The site on RidA, an enamine deaminase from Alphaproteobacteria, offers a binder an awkward mix. Its helices present alanines, a glycine and phenylalanines, with charged side chains scattered around them and loops at the margins. A nanobody has to cover the low, nonpolar surface while accommodating its polar neighbors.

The target sequence is: MTDRKITEIRCAEAPPPGGHYAQAVLHGDTLYISGQLGVTKDTPDADTVPIADQMAFALGNIAAIGRVVGAGVDDIVRCTVYVADIAHWDEANRAYAAFFGAHRPARSIVPCGPLHFGALIEIDAVVAVSA

The starting nanobody is: QVQLQESGGGLVQAGGSLRLSCAASGSISSFNYVGWYRQAPGKQREFVAISLKSFSHSAGSVKGRFTISRDNAKNTVYLQMNSLEPEDTAVYYCNVFYNGVFYWGQGTQVTVSA

This is the structural model for those sequences.
């Protein structure tokens, strides 16, 4: 079946969209998850929240969104990890690896400068959705 | 402000089991994110497991051995730790993410002897 339908996916456990975007979009067998910050708009002094906590929060929200369509962590095929400063690379890599273990999504880590709300981490993801 | 208290740590032989508990001052049903982390001497704190309201995930190093759960009636979060290995020796912390802030407990020591 060629599925041209684009379906907005919403997960109540993850932060709602803060702008003109969907939390996630399902098209065919692929789920596209919008960037998940490592903090929220209500996090005070977000740049003091450790990278490990920010990584776990962002990836945890990605995993929760995938569960809405029946996907697991091992179904995540790609992550793009934005870090506020290249100096965060090693800590972000360790936290990312601890989350995924043996599963290795395709990945980029991009030093990008200041993120919204002072976050140190933002991650988008692409997820394979099986029937 | 959320206050957390871990318990259930101790000394156990390799292959054994422990269940850690985390008591919270607020209702655990109010927290979207509850986690367990650990820190071995001389190492950085590392992720162990998370529980969102409808989903949980454990770190790869403990996958299949450690399970996070919630008991709303007892207002407690648990970490069931099976098939313990000496490499699991660490101080274990629970945390919650609430109103944009991570809150941490004081930690409970787990020591796994060969």
């Amino acid at each position: 079946m060629t599925d041209r339908k684009i379906t907005e996916i919403r997960c109540a456990e993850a932060p709602p969209p803060g702008g003109h975007y969907a939390q996630a979009v399902l098209h065919g067998d692929t789920l596209y998850i919008s960037g998940q910050l490592g903090v929220t708009k209500d996090t005070p002094d977000a740049d003091t929240v450790p990278i490990a906590d920010q990584m776990a929060f962002a990836l945890g929200n990605i995993a929760a969104i995938g569960r809405v369509v029946g996907a697991g962590v091992d179904d995540i095929v790609r992550c793009t990890v934005y870090v506020a400063d290249i100096a965060h690379w090693d800590e972000a890599n360790r936290a990312y690896a601890a989350f995924f273990g043996a599963h290795r999504p395709a990945r980029s880590i991009v030093p990008c400068g200041p993120l919204h709300f002072g976050a140190l981490i933002e991650i988008d993801a692409v997820v394979a959705v099986s029937a | 402000q959320v206050q957390l208290q871990e318990s259930g740590g101790g000394l156990v032989q390799a292959g054994g089991s422990l269940r850690l508990s985390c008591a919270a001052s607020g209702s655990i049903s109010s927290f979207n994110y509850v986690g367990w982390y650990r820190q071995a001497p001389g190492k950085q704190r590392e992720f162990v497991a998370i529980s969102l309201k409808s989903f949980s995930h454990s770190a790869g190093s403990v996958k299949g051995r450690f399970t996070i759960s919630r008991d709303n009636a007892k207002n407690t979060v648990y970490l069931q730790m099976n098939s313990l290995e000496p490499e699991d020796t660490a101080v274990y912390y629970c945390n919650v993410f609430y109103n944009g802030v991570f809150y941490w407990g004081q930690g409970t020591q787990v020591t796994v002897s060969a």

The structures here are models, so every effect on binding is a prediction rather than a measurement. Residues are numbered sequentially along each chain, without an antibody numbering scheme. Mutations always belong to the nanobody, and each design is compared with the working design, the best so far.

## Design 1: I50H + F102N

I50, in CDR2, rests on the target's G60, while F102, in CDR3, lies against the target's V49, D53 and F57. Replacing both is predicted to impair binding severely. No reliable pose emerges, perhaps because polar side chains cover these largely nonpolar patches poorly.

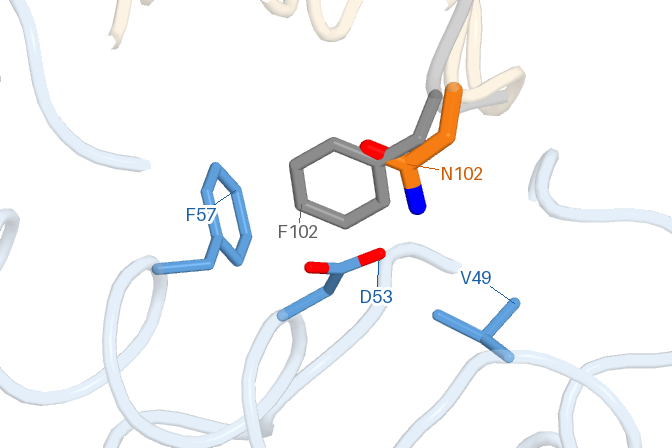
F102N, laid onto the earlier pose beside V49, D53 and F57, with the old side chain gray, the new one orange and target residues blue. Throughout, dashed lines are the polar contacts of just the one model drawn; the text goes by what most predictions agree on, which may be fewer bonds.

## Design 2: N32W + I50Q

N32, in CDR1, only grazes the target's E13, and I50 covers the target's G60. This pair is predicted to impair binding. The complex is too uncertain to show whether tryptophan's bulk or glutamine's polarity is responsible.

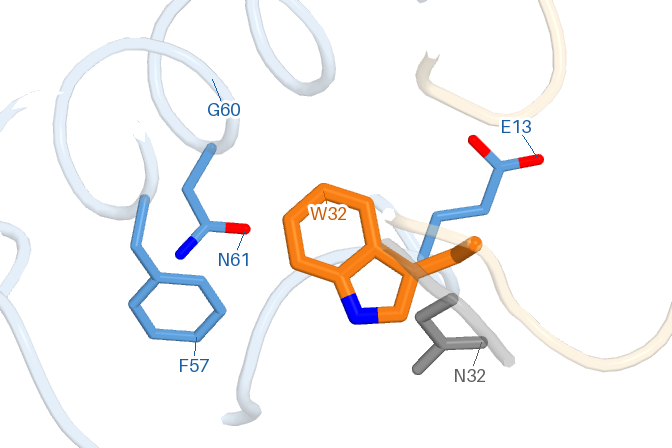
N32W near the target's E13, F57, G60 and N61.

## Design 3: K53P + H57F + F102A

In CDR2, K53 hydrogen-bonds through its backbone to the target's E13, and H57 sits against the target's V73 and F99, bonding to the latter's backbone. F102 changes too. The combination is predicted to impair binding greatly, leaving no dependable pose. Proline lacks a backbone NH, phenylalanine cannot replace histidine's hydrogen bond, and alanine covers little, so any could contribute.

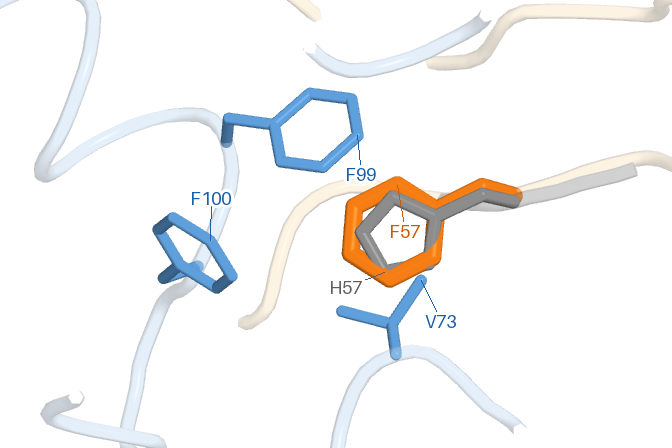
H57F with the target's V73, F99 and F100.

## Design 4: S58R + F102N

S58, in CDR2, brushes the target's F99, while F102 covers the patch around the target's V49. These mutations are predicted to impair binding sharply, and the model cannot settle the complex. F102N is shared with design 1, which makes it a suspect, though it is never tested alone.

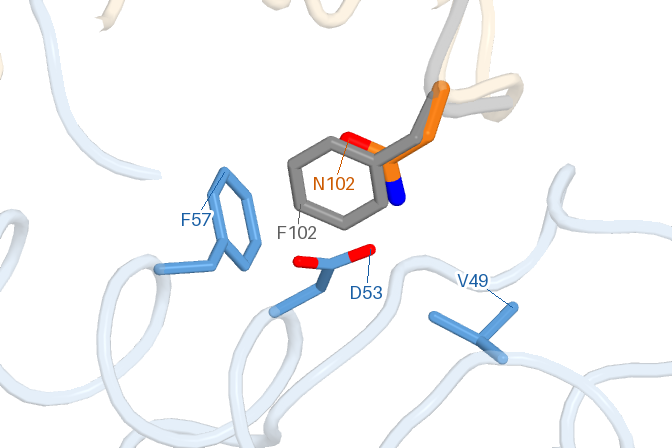
F102N, laid onto the earlier pose by the target's V49, D53 and F57.

## Design 5: F97R + F102G

F97, in CDR3, meets the target's T40 and shares the target's F57 with F102. Exchanging both rings is predicted to impair binding heavily. There is no trustworthy pose, but a charged chain and a glycine would plausibly leave that target phenylalanine poorly covered.

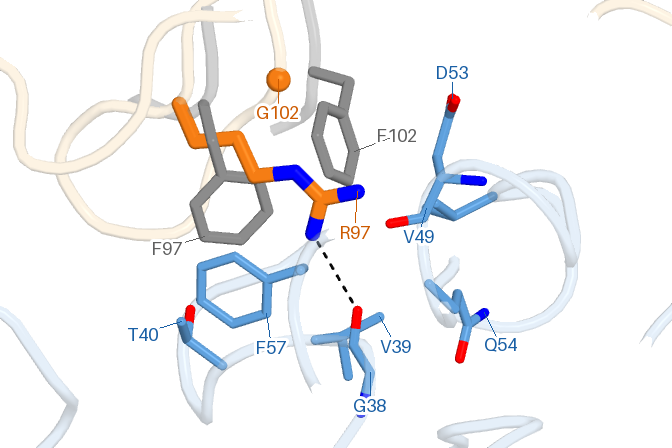
F97R + F102G around the target's T40, V49, D53 and F57.

## Design 6: L52R + S58G + F102V

L52, in CDR2, leans on the target's A64, S58 skims the target's F99, and F102 spans the target's V49, D53 and F57. Together, the mutations are predicted to impair binding. R52 hydrogen-bonds to the target's N61 and the backbones of its E13 and G60, but V102 hardly reaches the old patch and loses F57. The new bonds may not repay the lost packing.

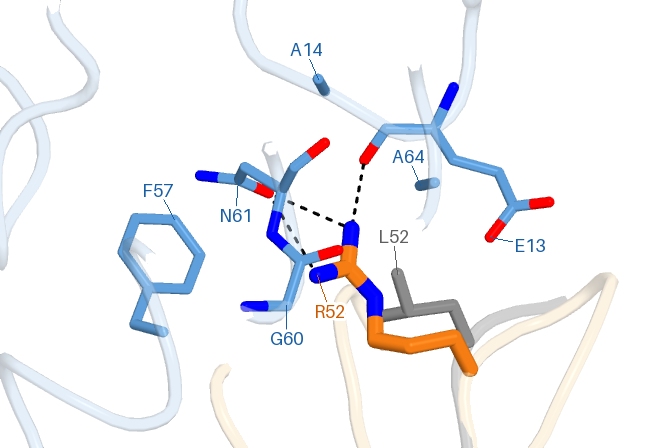
L52R among the target's E13, G60, N61 and A64.

## Design 7: L52Q + S54P

L52 contacts the target's A64, and nearby S54 bonds to the target's E13 through both backbone and side chain. The changes are predicted to impair binding. Q52 finds a hydrogen bond to the target's N61, but P54 makes no lasting contact and K53 loses its backbone bond to E13. Proline probably disrupts the loop's hold on that glutamate.

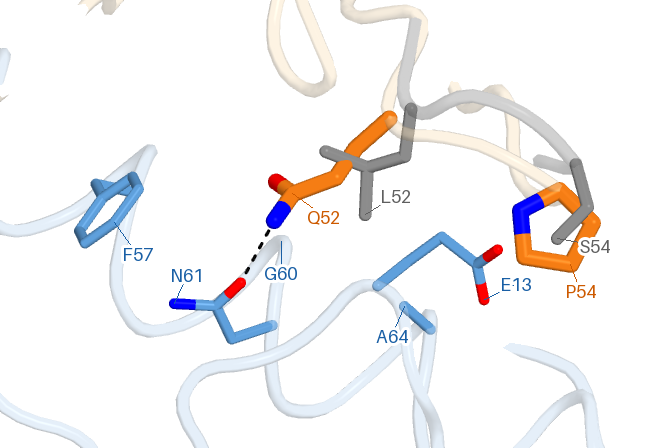
L52Q + S54P near the target's E13, N61 and A64.

## Design 8: F97R + F102M

Both original rings press on the target's F57. Swapping them for arginine and methionine is predicted to impair binding badly, with no clear pose. Keeping position 102 hydrophobic is apparently not enough when position 97 carries a charge.

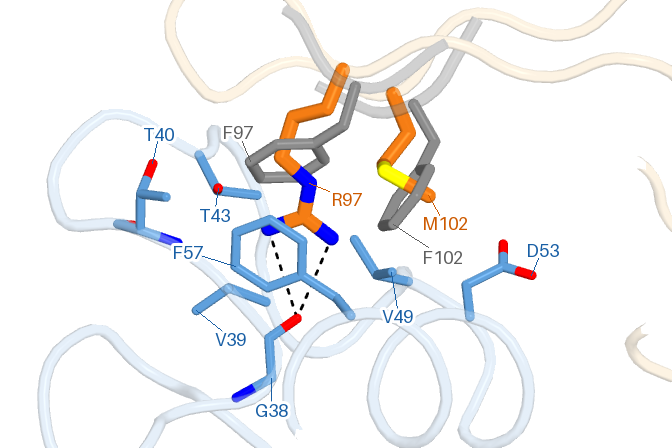
F97R + F102M beside the target's T40, V49, D53 and F57.

## Design 9: L52Y + H57L + F102R

These positions touch the target's A64, F99 and F57, respectively. The trio is predicted to impair binding greatly, and the nanobody's placement becomes uncertain. Arginine could in principle pair with the target's D53, but nothing suggests that this offsets losing a ring and histidine's hydrogen bond.

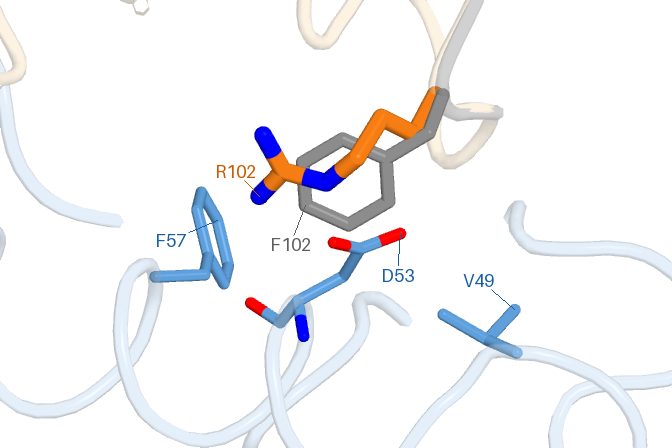
F102R, laid onto the earlier pose near the target's V49, D53 and F57.

## Design 10: H57Y + F102Q

H57 bonds to the backbone of the target's F99, and F102 rests on the target's F57. Mutating both is predicted to impair binding severely. No credible pose remains. Tyrosine's hydroxyl may reach too far to replace histidine's bond, while glutamine offers less nonpolar surface than phenylalanine.

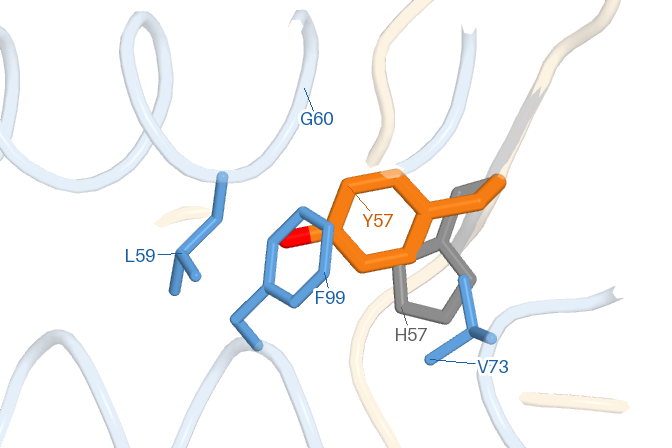
H57Y, laid onto the earlier pose by the target's V73 and F99.

## Design 11: H57M + G100T + V101L

H57 nestles against the target's V73 and F99. In CDR3, G100 makes a backbone hydrogen bond to the target's T43, and V101 touches the target's P44. This set is predicted to impair binding strongly, even with F102 intact. Without a reliable pose, histidine's lost bond and a crowded CDR3 turn are both possible explanations.

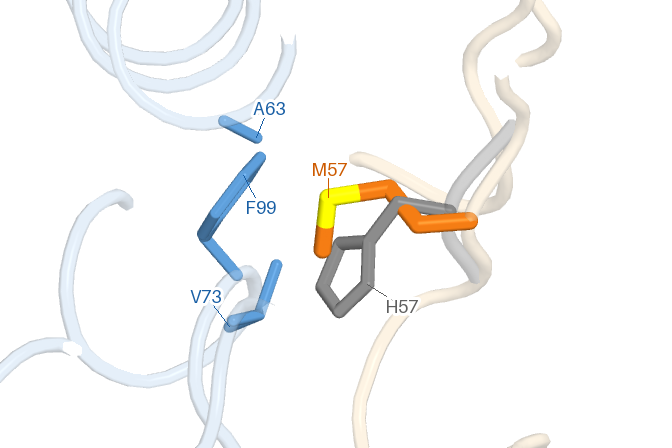
H57M, laid onto the earlier pose near the target's A63, V73 and F99.

## Design 12: L52F + H57Y + F102Q

This takes the mutations of design 10 and also replaces L52, the contact with the target's A64. It is predicted to impair binding by a wide margin. The pose is again unresolved, so the extra ring brings no evident rescue.

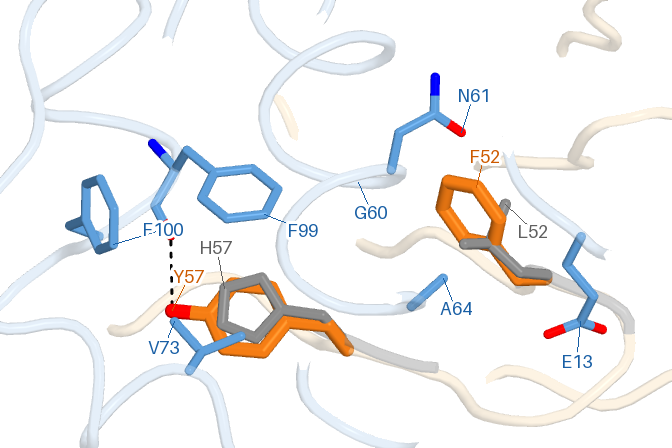
H57Y + L52F with the target's E13, A64, V73 and F99.

## Design 13: L52G + K53R

L52 lies on the target's A64, and K53 holds the target's E13. This pair is predicted to improve binding and becomes the working design. R53 keeps lysine's contacts, while G52 touches very little. Meanwhile the nanobody's Y33, in CDR1, gains packing on the target's E13 and G60 and a bond to the backbone of its N61. Removing leucine may give the tyrosine room, outweighing the loss of S54's backbone bond and of a salt bridge from the nanobody's R45 to the target's D53.

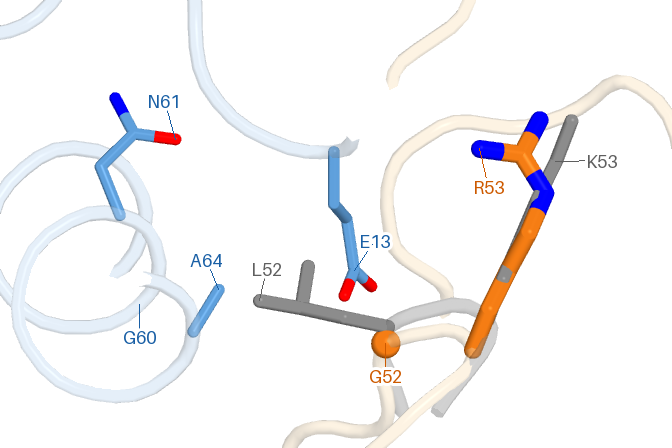
L52G + K53R beside the target's E13, G60, N61 and A64.

## Design 14: Y33A + R53K

Y33 now spreads over the target's E13, F57, G60 and N61, and R53 holds that same E13. The mutations are predicted to impair binding sharply. K53 preserves arginine's contacts, whereas A33 loses steady contact altogether, so the missing tyrosine is the likelier cause.

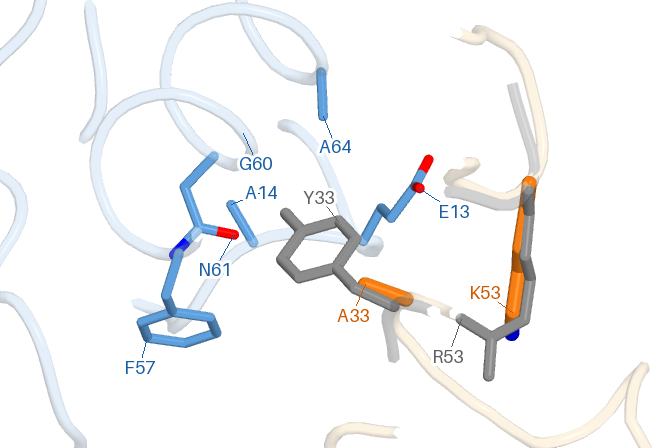
Y33A + R53K near the target's E13, F57, G60 and N61.

## Design 15: N32S + F102W

N32 just skims the target's E13, and F102 covers the target's V49, D53 and F57. Changing them is predicted to improve binding, and both mutations join the working design. S32 remains peripheral, while W102 keeps all three partners and adds the target's V39. The larger ring probably fills this patch better, though the nanobody's R45 also regains its salt bridge.

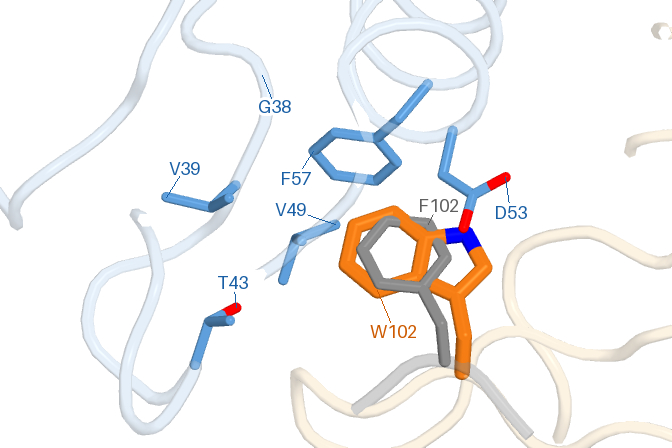
F102W with the target's V39, V49, D53 and F57.

## Design 16: S32G + F55W

S32 has slight contact with the target's E13, and F55, in CDR2, lies along the target's G60, A63, A64 and R67. The pair is predicted to impair binding greatly. W55 keeps that packing and hydrogen-bonds to E13, but the nanobody's S54 loses its own bond there, and Y33 loses its bond to the backbone of the target's N61. These losses may contribute, but hardly explain so large a drop.

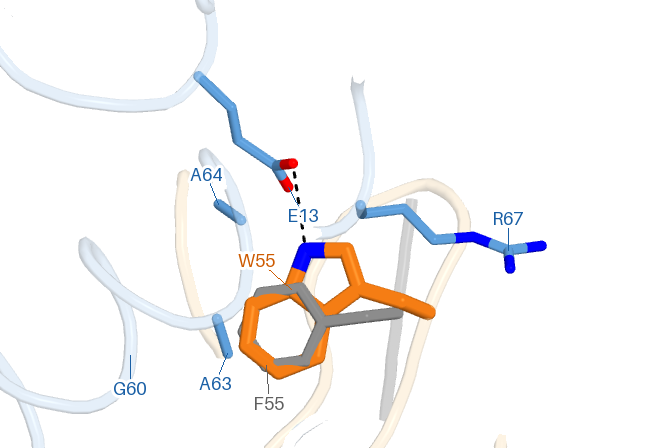
F55W beside the target's E13, G60, A63, A64 and R67.

## Design 17: F55W + W102A

F55 covers the helix around the target's A64, and W102 reaches the target's V39, V49, D53 and F57. This combination is predicted to impair binding. W55 again bonds to the target's E13, but A102 retains only D53, so lost nonpolar packing is a likely cost.

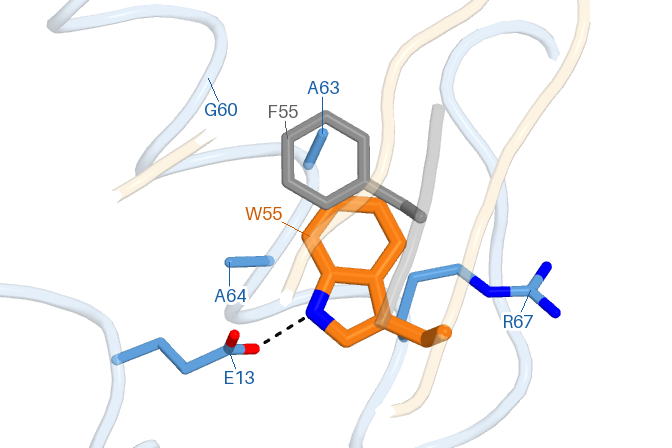
F55W near the target's E13, A63, A64 and R67.

## Design 18: S32G + F55W + Y98K

S32 grazes the target's E13, F55 lies along the target's helix from G60 to R67, and Y98, in CDR3, has no steady partner. The three mutations are predicted to improve binding and are carried forward. W55 packs and bonds as in design 16, the same two hydrogen bonds disappear, and neither G32 nor K98 holds the target. Y98K alone separates these two designs, yet the contacts do not explain the reversal.

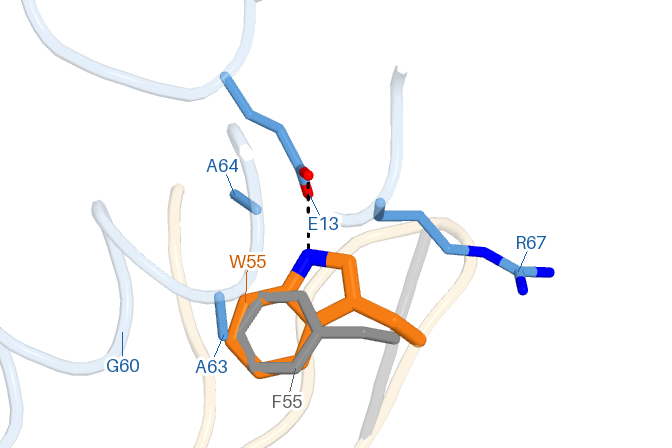
F55W against the target's E13, G60, A63, A64 and R67.

## What this target wants

Design 18 is the best overall. It carries N32G + L52G + K53R + F55W + Y98K + F102W, has a confidently modeled interface, and is predicted to bind far better than the start.

Its sequence is: QVQLQESGGGLVQAGGSLRLSCAASGSISSFGYVGWYRQAPGKQREFVAISGRSWSHSAGSVKGRFTISRDNAKNTVYLQMNSLEPEDTAVYYCNVFKNGVWYWGQGTQVTVSA

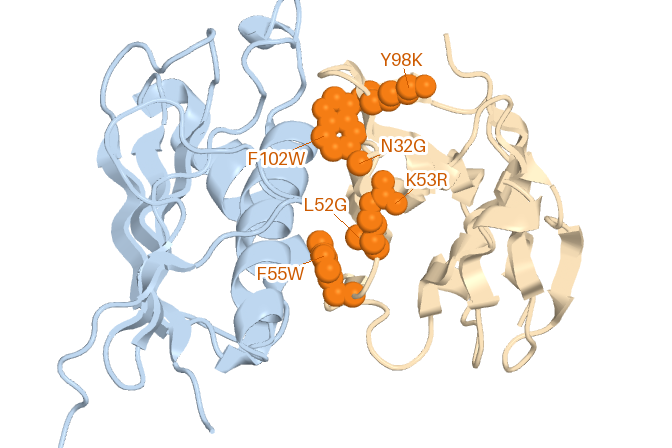
The final complex, with the target pale blue, the nanobody pale orange and side chains that differ from the start as orange spheres.

The predictions favor aromatic cover around the target's F57, supplied by the nanobody's Y33, F97 and W102. Y33 also bonds to the target's N61 and seems to benefit from glycine at position 52. The target's A63 and A64 suit a ring at nanobody position 55, though tryptophan comes out ahead only alongside S32G + Y98K.

Polar anchors surround this core. The nanobody's R53 and W55 bond to the target's E13, H57 to the backbone of the target's F99, and G100 to the target's T43. From the framework, F47 covers the target's A56 and F99, and K63 pairs with the target's D74.

The predictions argue against small or polar residues at nanobody position 102, arginine at 97, proline at 53 or 54, and replacing Y33, I50 or H57. Because these mutations always come in combination, each individual warning remains an inference.